User: The target is a cytochrome c family protein from Verrucomicrobiota: MKKNFYKVLAAGMFSLCLNSSLFSQDVMKDGKKFYDMNCAACHQPTGTGVPGVYPPLSGVKIVNGGSKRVVAIILNGLQGPCKVDGTQYNGVMQPWKAILSDDRIAAVATYIRQSWGNKGTPVTVEQVKAAREEYKSRTAPLSEADLNAIPDEDIKP

The starting minibinder is: EEEKREAVVRRRSELLNKVITQPLSREEKREILREIYELIMKLDPEDARFFLHSFAAQALSHPPFKSVLTEEEKEVYREALREQ

Predicted structure:
């Protein structure tokens, strides 16, 4: 009886582990797909950007900090002078809230925050939905001042 | 199909990086934008729609690209953004 019980438990646990692994791969695979489609032309497949033109995403504080700032930039865009880890930029990042659904923004933001050595937390669809509601009336891109006013913390749905 | 998408992404990234980093003429930049559009239109319809949305948004938004487009070309991209 004890030997048969362990065999049944082991088989069940193995199946659950496989499902979890496939789910995790799907989120990062989708995130890469949408990053490549929407972001990589400017920020590059390596997340290194173009110095002085497009900021890097690899190893930067705003990507590795709380999710509020990254998701706000993706939704609303960012325009005008700003410093990214000591380097000066002055350009335009378009808003994506009208083009990408919540699940795609969540996947892309997760991919960015967990690629190229970044160690940010995942971004959930519920977090993106909450952020979209927060910014529903906003029509202007973020400035650096707007970005700095956002707390460095994860979105609380 | 995934290999097809990745090949298009790689080529688009190479061409756009060239537009950004090299001293290209206005006509050379326009030809690269046309080549990227043609690559996108070779994908399966669902993937082409998603890539076209991203490409149209970039072509209309970024000064290196939009400054070389005619109004007719801009209208093609505006129409692509209106279509879902």
């Amino acid at each position: 009886m004890k030997k048969n019980f362990y065999k049944v438990l082991a088989a069940g646990m193995f199946s659950l582990c496989l499902n979890s692994s496939l789910f995790s791969q799907d989120v990062m695979k989708d995130g890469k797909k949408f990053y490549d489609m929407n972001c990589a032309a400017c920020h590059q497949p390596t997340g290194t950007g173009v110095p002085g033109v497009y900021p890097p995403l690899s190893g930067v504080k705003i990507v590795n900090g709380g999710s509020k700032r990254v998701v706000a930039i993706i939704l609303n865009g960012l325009q005008g002078p700003c410093k990214v880890d000591g380097t000066q930029y002055n350009g335009v990042m378009q808003p994506w809230k009208a083009i990408l659904s919540d699940d795609r923004i969540a996947a892309v933001a997760t991919y960015i925050r967990q690629s190229w050595g970044n160690k940010g937390t995942p971004v959930t669809v519920e977090q993106v939905k909450a952020a979209r509601e927060e910014y529903k009336s906003r029509t202007a891109p973020l400035s650096e001042a707007d970005l700095n006013a956002i707390p460095d913390e994860d979105i609380k749905p | 199909e995934e290999e097809k998408r990745e090949a298009v992404v790689r080529r688009r990234s190479e061409l756009l990086n060239k537009v950004i980093t090299q001293p290209l003429s206005r006509e050379e930049k326009r030809e690269i934008l046309r080549e990227i559009y043609e690559l996108i239109m070779k994908l399966d319809p669902e993937d082409a729609r998603f890539f076209l949305h991203s490409f149209a948004a970039q072509a209309l938004s970024h000064p290196p690209f939009k400054s070389v487009l005619t109004e007719e070309e801009k209208e093609v991209y505006r129409e692509a953004l209106r279509e879902q």

Where do they meet?

Reply: Binder helices 1 and 3 lie against a helical stretch of the target, including D36, M37, N38 and A41, and nearby loops bearing P45, Y54 and Q94. All structures and binding effects here come from prediction, not laboratory measurement.

User: What do the binder swaps V9→T and I20→V do?

Reply: Predicted affinity rises, making this mutant the template for further swaps. In helix 1, T9 still rests on target D36, perhaps a better neighbor for a polar group. The shorter V20 keeps target V53 and Y54 but loses V50, while binder L16 gains target C42 and Y54. Neither swap can be credited alone.

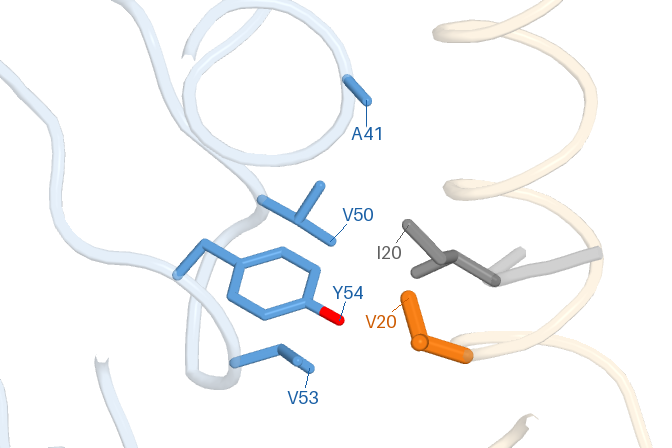
I20→V near target V50, V53 and Y54, with the old side chain gray, the new one orange and target residues blue. Each close-up shows one of several predicted models, with close polar atoms joined by dashes; some don't hold up in repeat predictions, and the text doesn't count them.

User: And F50→D, in helix 3?

Reply: The calculation favors it, and it is kept. Phenylalanine lies against target M37 and R104; aspartate retains M37 and forms a salt bridge with R104. A polar residue probably suits that charged neighbor better than a greasy ring.

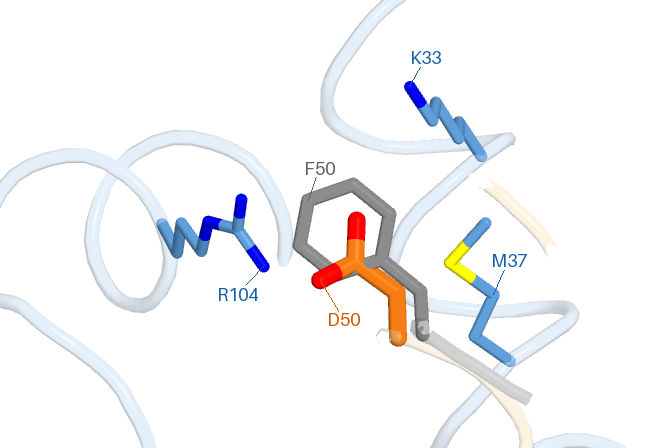
F50→D beside target K33, M37 and R104.

User: What about E6→H, D47→E and S61→N?

Reply: Predicted affinity is lower, so the template stands. H6 gives up the salt bridge to target K32, and N61 touches target Q94 without serine's hydrogen bond. Those losses may outweigh E47's closer contact with target M37.

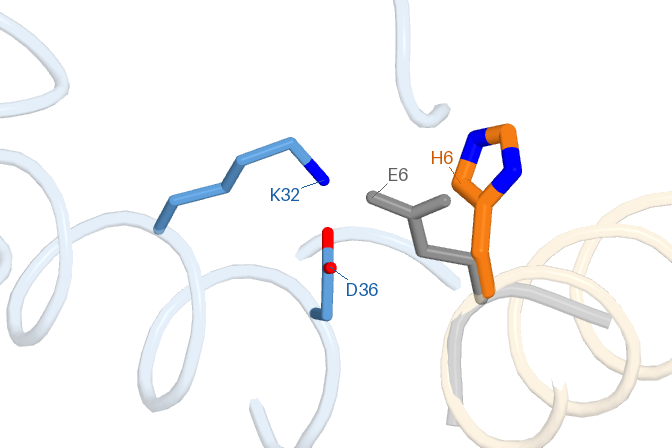
E6→H near target K32 and D36.

User: How do E6→Q, T9→E and Q58→M fare?

Reply: Predicted affinity falls sharply, and they are dropped. The bridge to target K32 disappears, and E9 puts a negative charge beside target D36, where repulsion is likely. M58 gains a backbone hydrogen bond to target Q94, but helix 1 loses contacts with target A40 and A41.

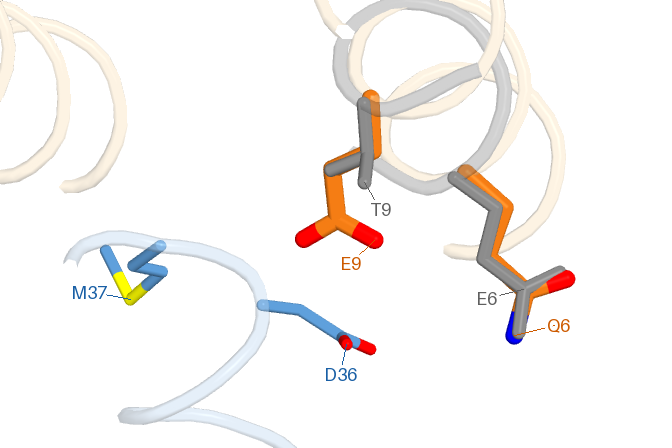
T9→E and E6→Q near target D36 and M37, with the old binder laid onto the new pose.

User: What does H62→Q do in the binder's loop?

Reply: It is expected to help and joins the template. Like histidine, glutamine lies against target Y54 and hydrogen-bonds to it, but it also bonds to target Q94 and the V92 backbone. Its flexible amide, both donor and acceptor, seems well suited to these polar partners.

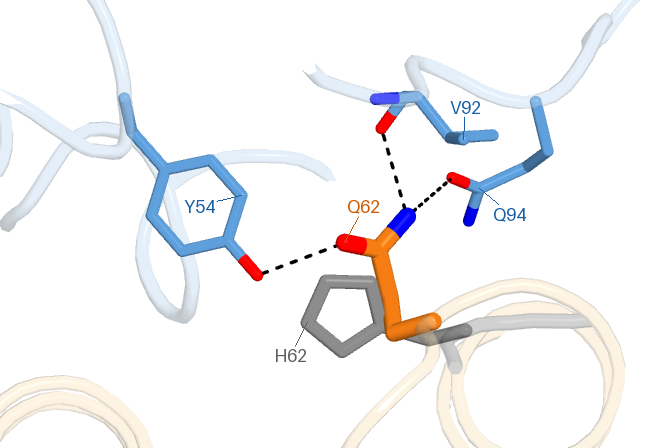
H62→Q among target Y54, V92 and Q94.

User: How about S13→A, N17→A and H53→K?

Reply: This mutant is superior by the score and takes over. Position 13 trades a hydrogen bond to the target's A40 backbone for packing against A41, keeping Q44 and P45. Positions 17 and 53 only graze the target before and after. Alanine's small size and preference for helices may contribute, though the swaps are not separated.

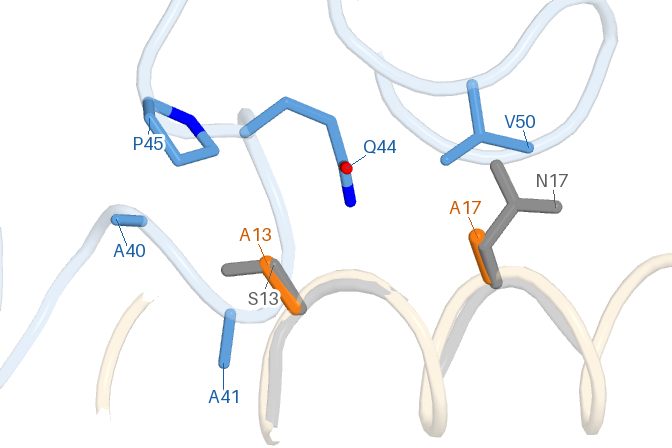
S13→A and N17→A near target A40, A41, Q44, P45 and V50.

User: And D50→E with F51→R?

Reply: Predicted affinity is about level, so neither is adopted. E50 preserves the bridge to target R104, and both positions still touch target M37. Arginine's long carbon chain can apparently stand in for the ring.

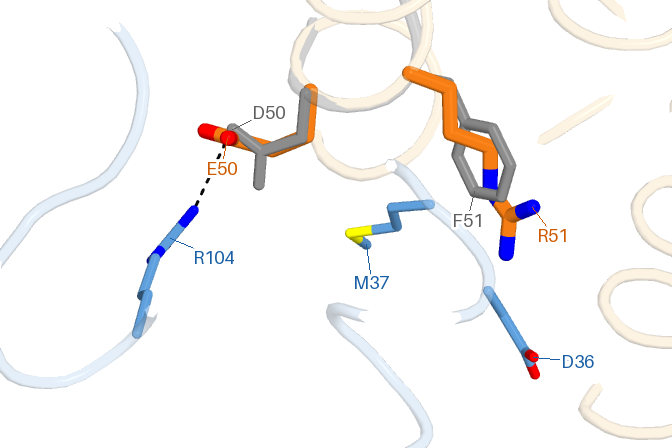
D50→E and F51→R near target D36, M37 and R104.

User: What happens with D50→S, F55→T, P64→Q and F65→L?

Reply: Predicted affinity is higher, and all are carried forward. S50 keeps target M37 but loses the R104 bridge, so that bridge appears dispensable. T55 makes no lasting contact, while Q64 and L65 newly brush target Y54. Binder R12 and Q58 gain hydrogen bonds to the target's D36 and N38 backbones, while Q62 loses its bond to V92. The helices may sit better, but the contacts single out no swap.

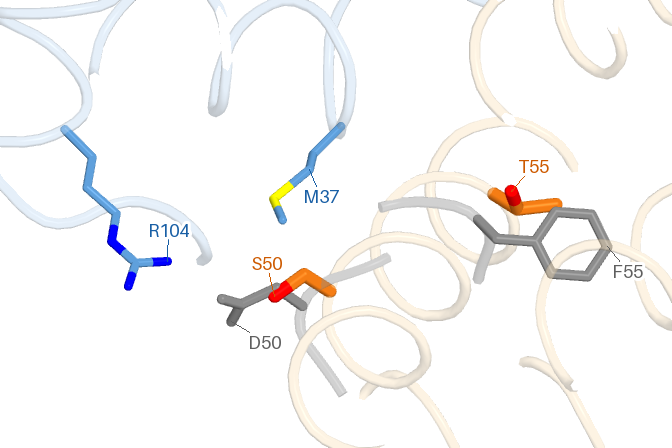
D50→S and F55→T, with target M37 and R104.

User: What about Q58→D alone?

Reply: The calculation is essentially indifferent, and Q58 stays. Aspartate gives up the hydrogen bond to the target's N38 backbone and the contact with C42, bonding to target Q94 instead. With binder A57 and S61 also gaining contacts, it looks like an even trade.

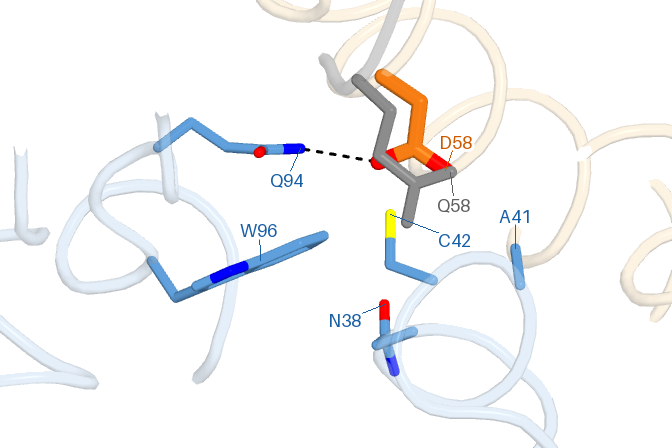
Q58→D among target N38, A41, C42, Q94 and W96.

User: And L16→F, S54→T and Q58→I?

Reply: Together they are expected to hurt, and are set aside. F16 keeps target A41 but loses C42 and Y54. I58 still touches target C42, but its side chain cannot hydrogen-bond to N38. T54 preserves serine's contacts, making it the least obvious suspect.

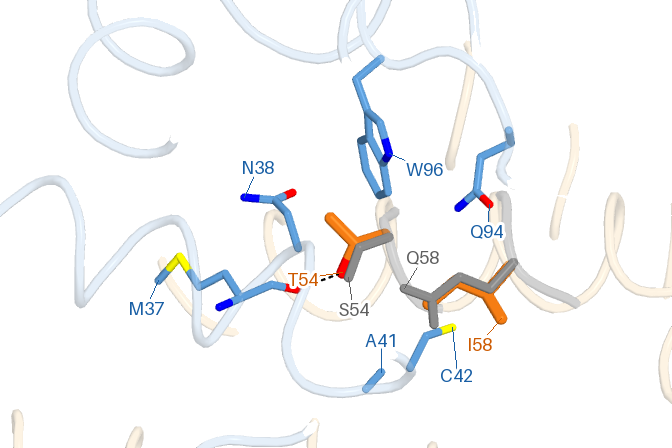
S54→T and Q58→I near target M37, N38, A41, C42, Q94 and W96.

User: What does L16→Y do?

Reply: Predicted affinity hardly moves, so leucine remains. Tyrosine covers target A41 and C42 but loses Y54. A ring evidently can fit here, without any advantage.

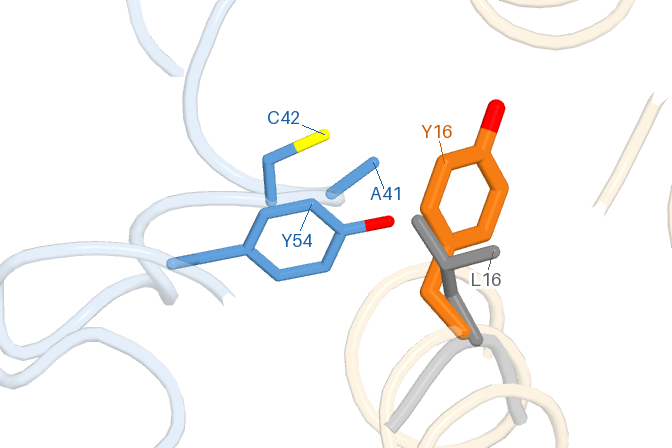
L16→Y beside target A41, C42 and Y54.

User: How do R12→Q, A13→I, Q62→L and P63→G fare?

Reply: The calculation strongly disfavors them, leaving the template unchanged. Q12 loses arginine's hydrogen bonds to the target's D36 and M37 backbones. The bulkier I13 gains target A40 but loses A41 and Q44. L62 touches target Y54 without a hydrogen bond, and G63 loses a faint contact with target V92. Blame may well be shared.

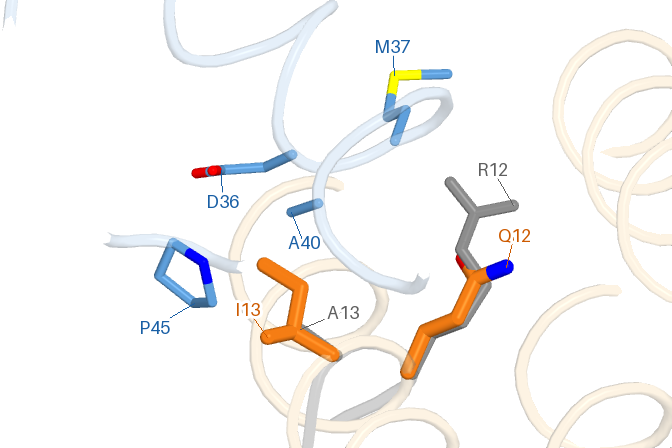
A13→I and R12→Q near target D36, M37, A40 and P45, with the old binder laid onto the new pose.

User: What about L16→Q, Q58→M and Q62→I?

Reply: This mutant is inferior by the score and is discarded. Q16 gains a hydrogen bond to target Y54 but loses C42. M58 and I62 lose their hydrogen bonds to target N38 and Y54, respectively, and make only glancing contact. The polar and nonpolar groups seem less well matched this way round.

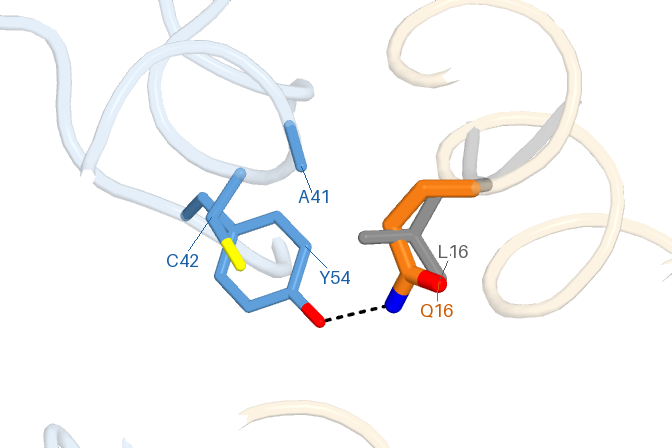
L16→Q beside target A41, C42 and Y54.

User: And Q62→N?

Reply: Predicted affinity falls steeply, so glutamine stays. Asparagine has the same amide on a chain one carbon shorter, yet it loses the hydrogen bond to target Y54 and scarcely reaches it. Binder L16 also loses target C42. Reach appears to matter as much as chemistry.

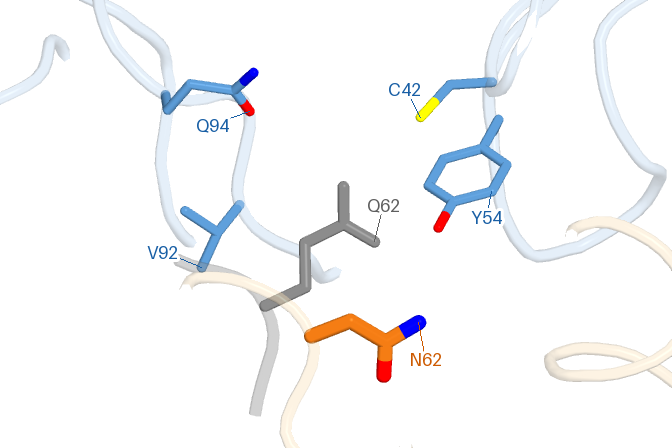
Q62→N near target C42, Y54, V92 and Q94.

User: What do E2→T, T9→L, S54→F and L65→W do?

Reply: They are heavily disfavored by the calculation and are not kept. No reliable bound arrangement emerges, so the new contacts cannot be read. Phenylalanine might crowd serine's place against target M37, N38 and W96, but that is conjecture.

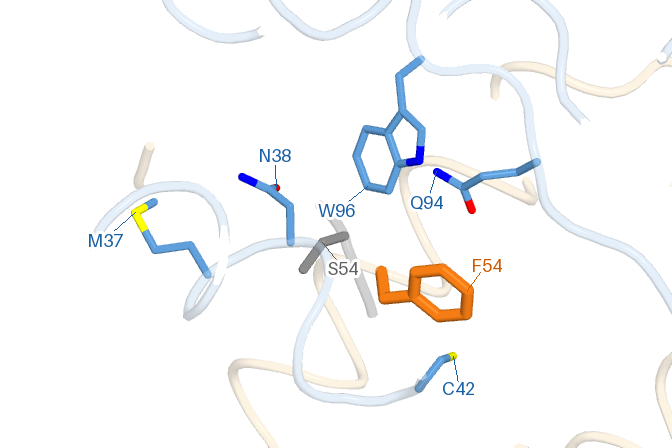
S54→F with target M37, N38, C42, Q94 and W96.

User: Which design comes out best?

Reply: The template carrying V9→T, S13→A, N17→A, I20→V, D50→S (originally F50), H53→K, F55→T, H62→Q, P64→Q and F65→L. Its predicted affinity is far higher than the start's, and its interface is modelled confidently.

Its sequence is: EEEKREAVTRRRAELLAKVVTQPLSREEKREILREIYELIMKLDPEDARSFLKSTAAQALSQPQLKSVLTEEEKEVYREALREQ

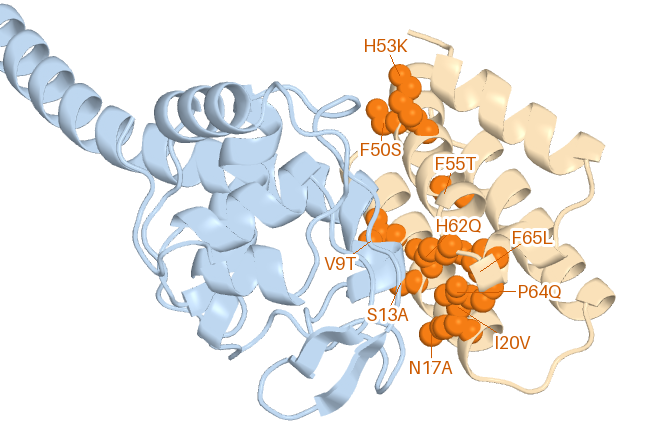
The final complex, with the target pale blue, the binder pale orange and side chains that differ from the start as orange spheres.

User: So what does this target want from a binder?

Reply: The predictions most clearly favor glutamine at binder position 62, long enough to hydrogen-bond to target Y54, and a polar residue rather than phenylalanine at 50, beside target M37.

Other preferences rest largely on grouped swaps. In helix 1, they are an acid at 6 for target K32, threonine at 9 against target D36, arginine at 12 for the target backbone, and alanine at 13. Binder L16 and V20 supply nonpolar cover over target A41, C42, V53 and Y54, with tyrosine tolerated at 16. In helix 3, the predictions favor a small side chain at 54 and hydrogen bonders at 58 and 61, facing target N38 and Q94.

They argue against shortening Q62 and, less certainly, against an acid facing target D36, losing R12, bulk at 13 or 54, and nonpolar residues at 58 or 62.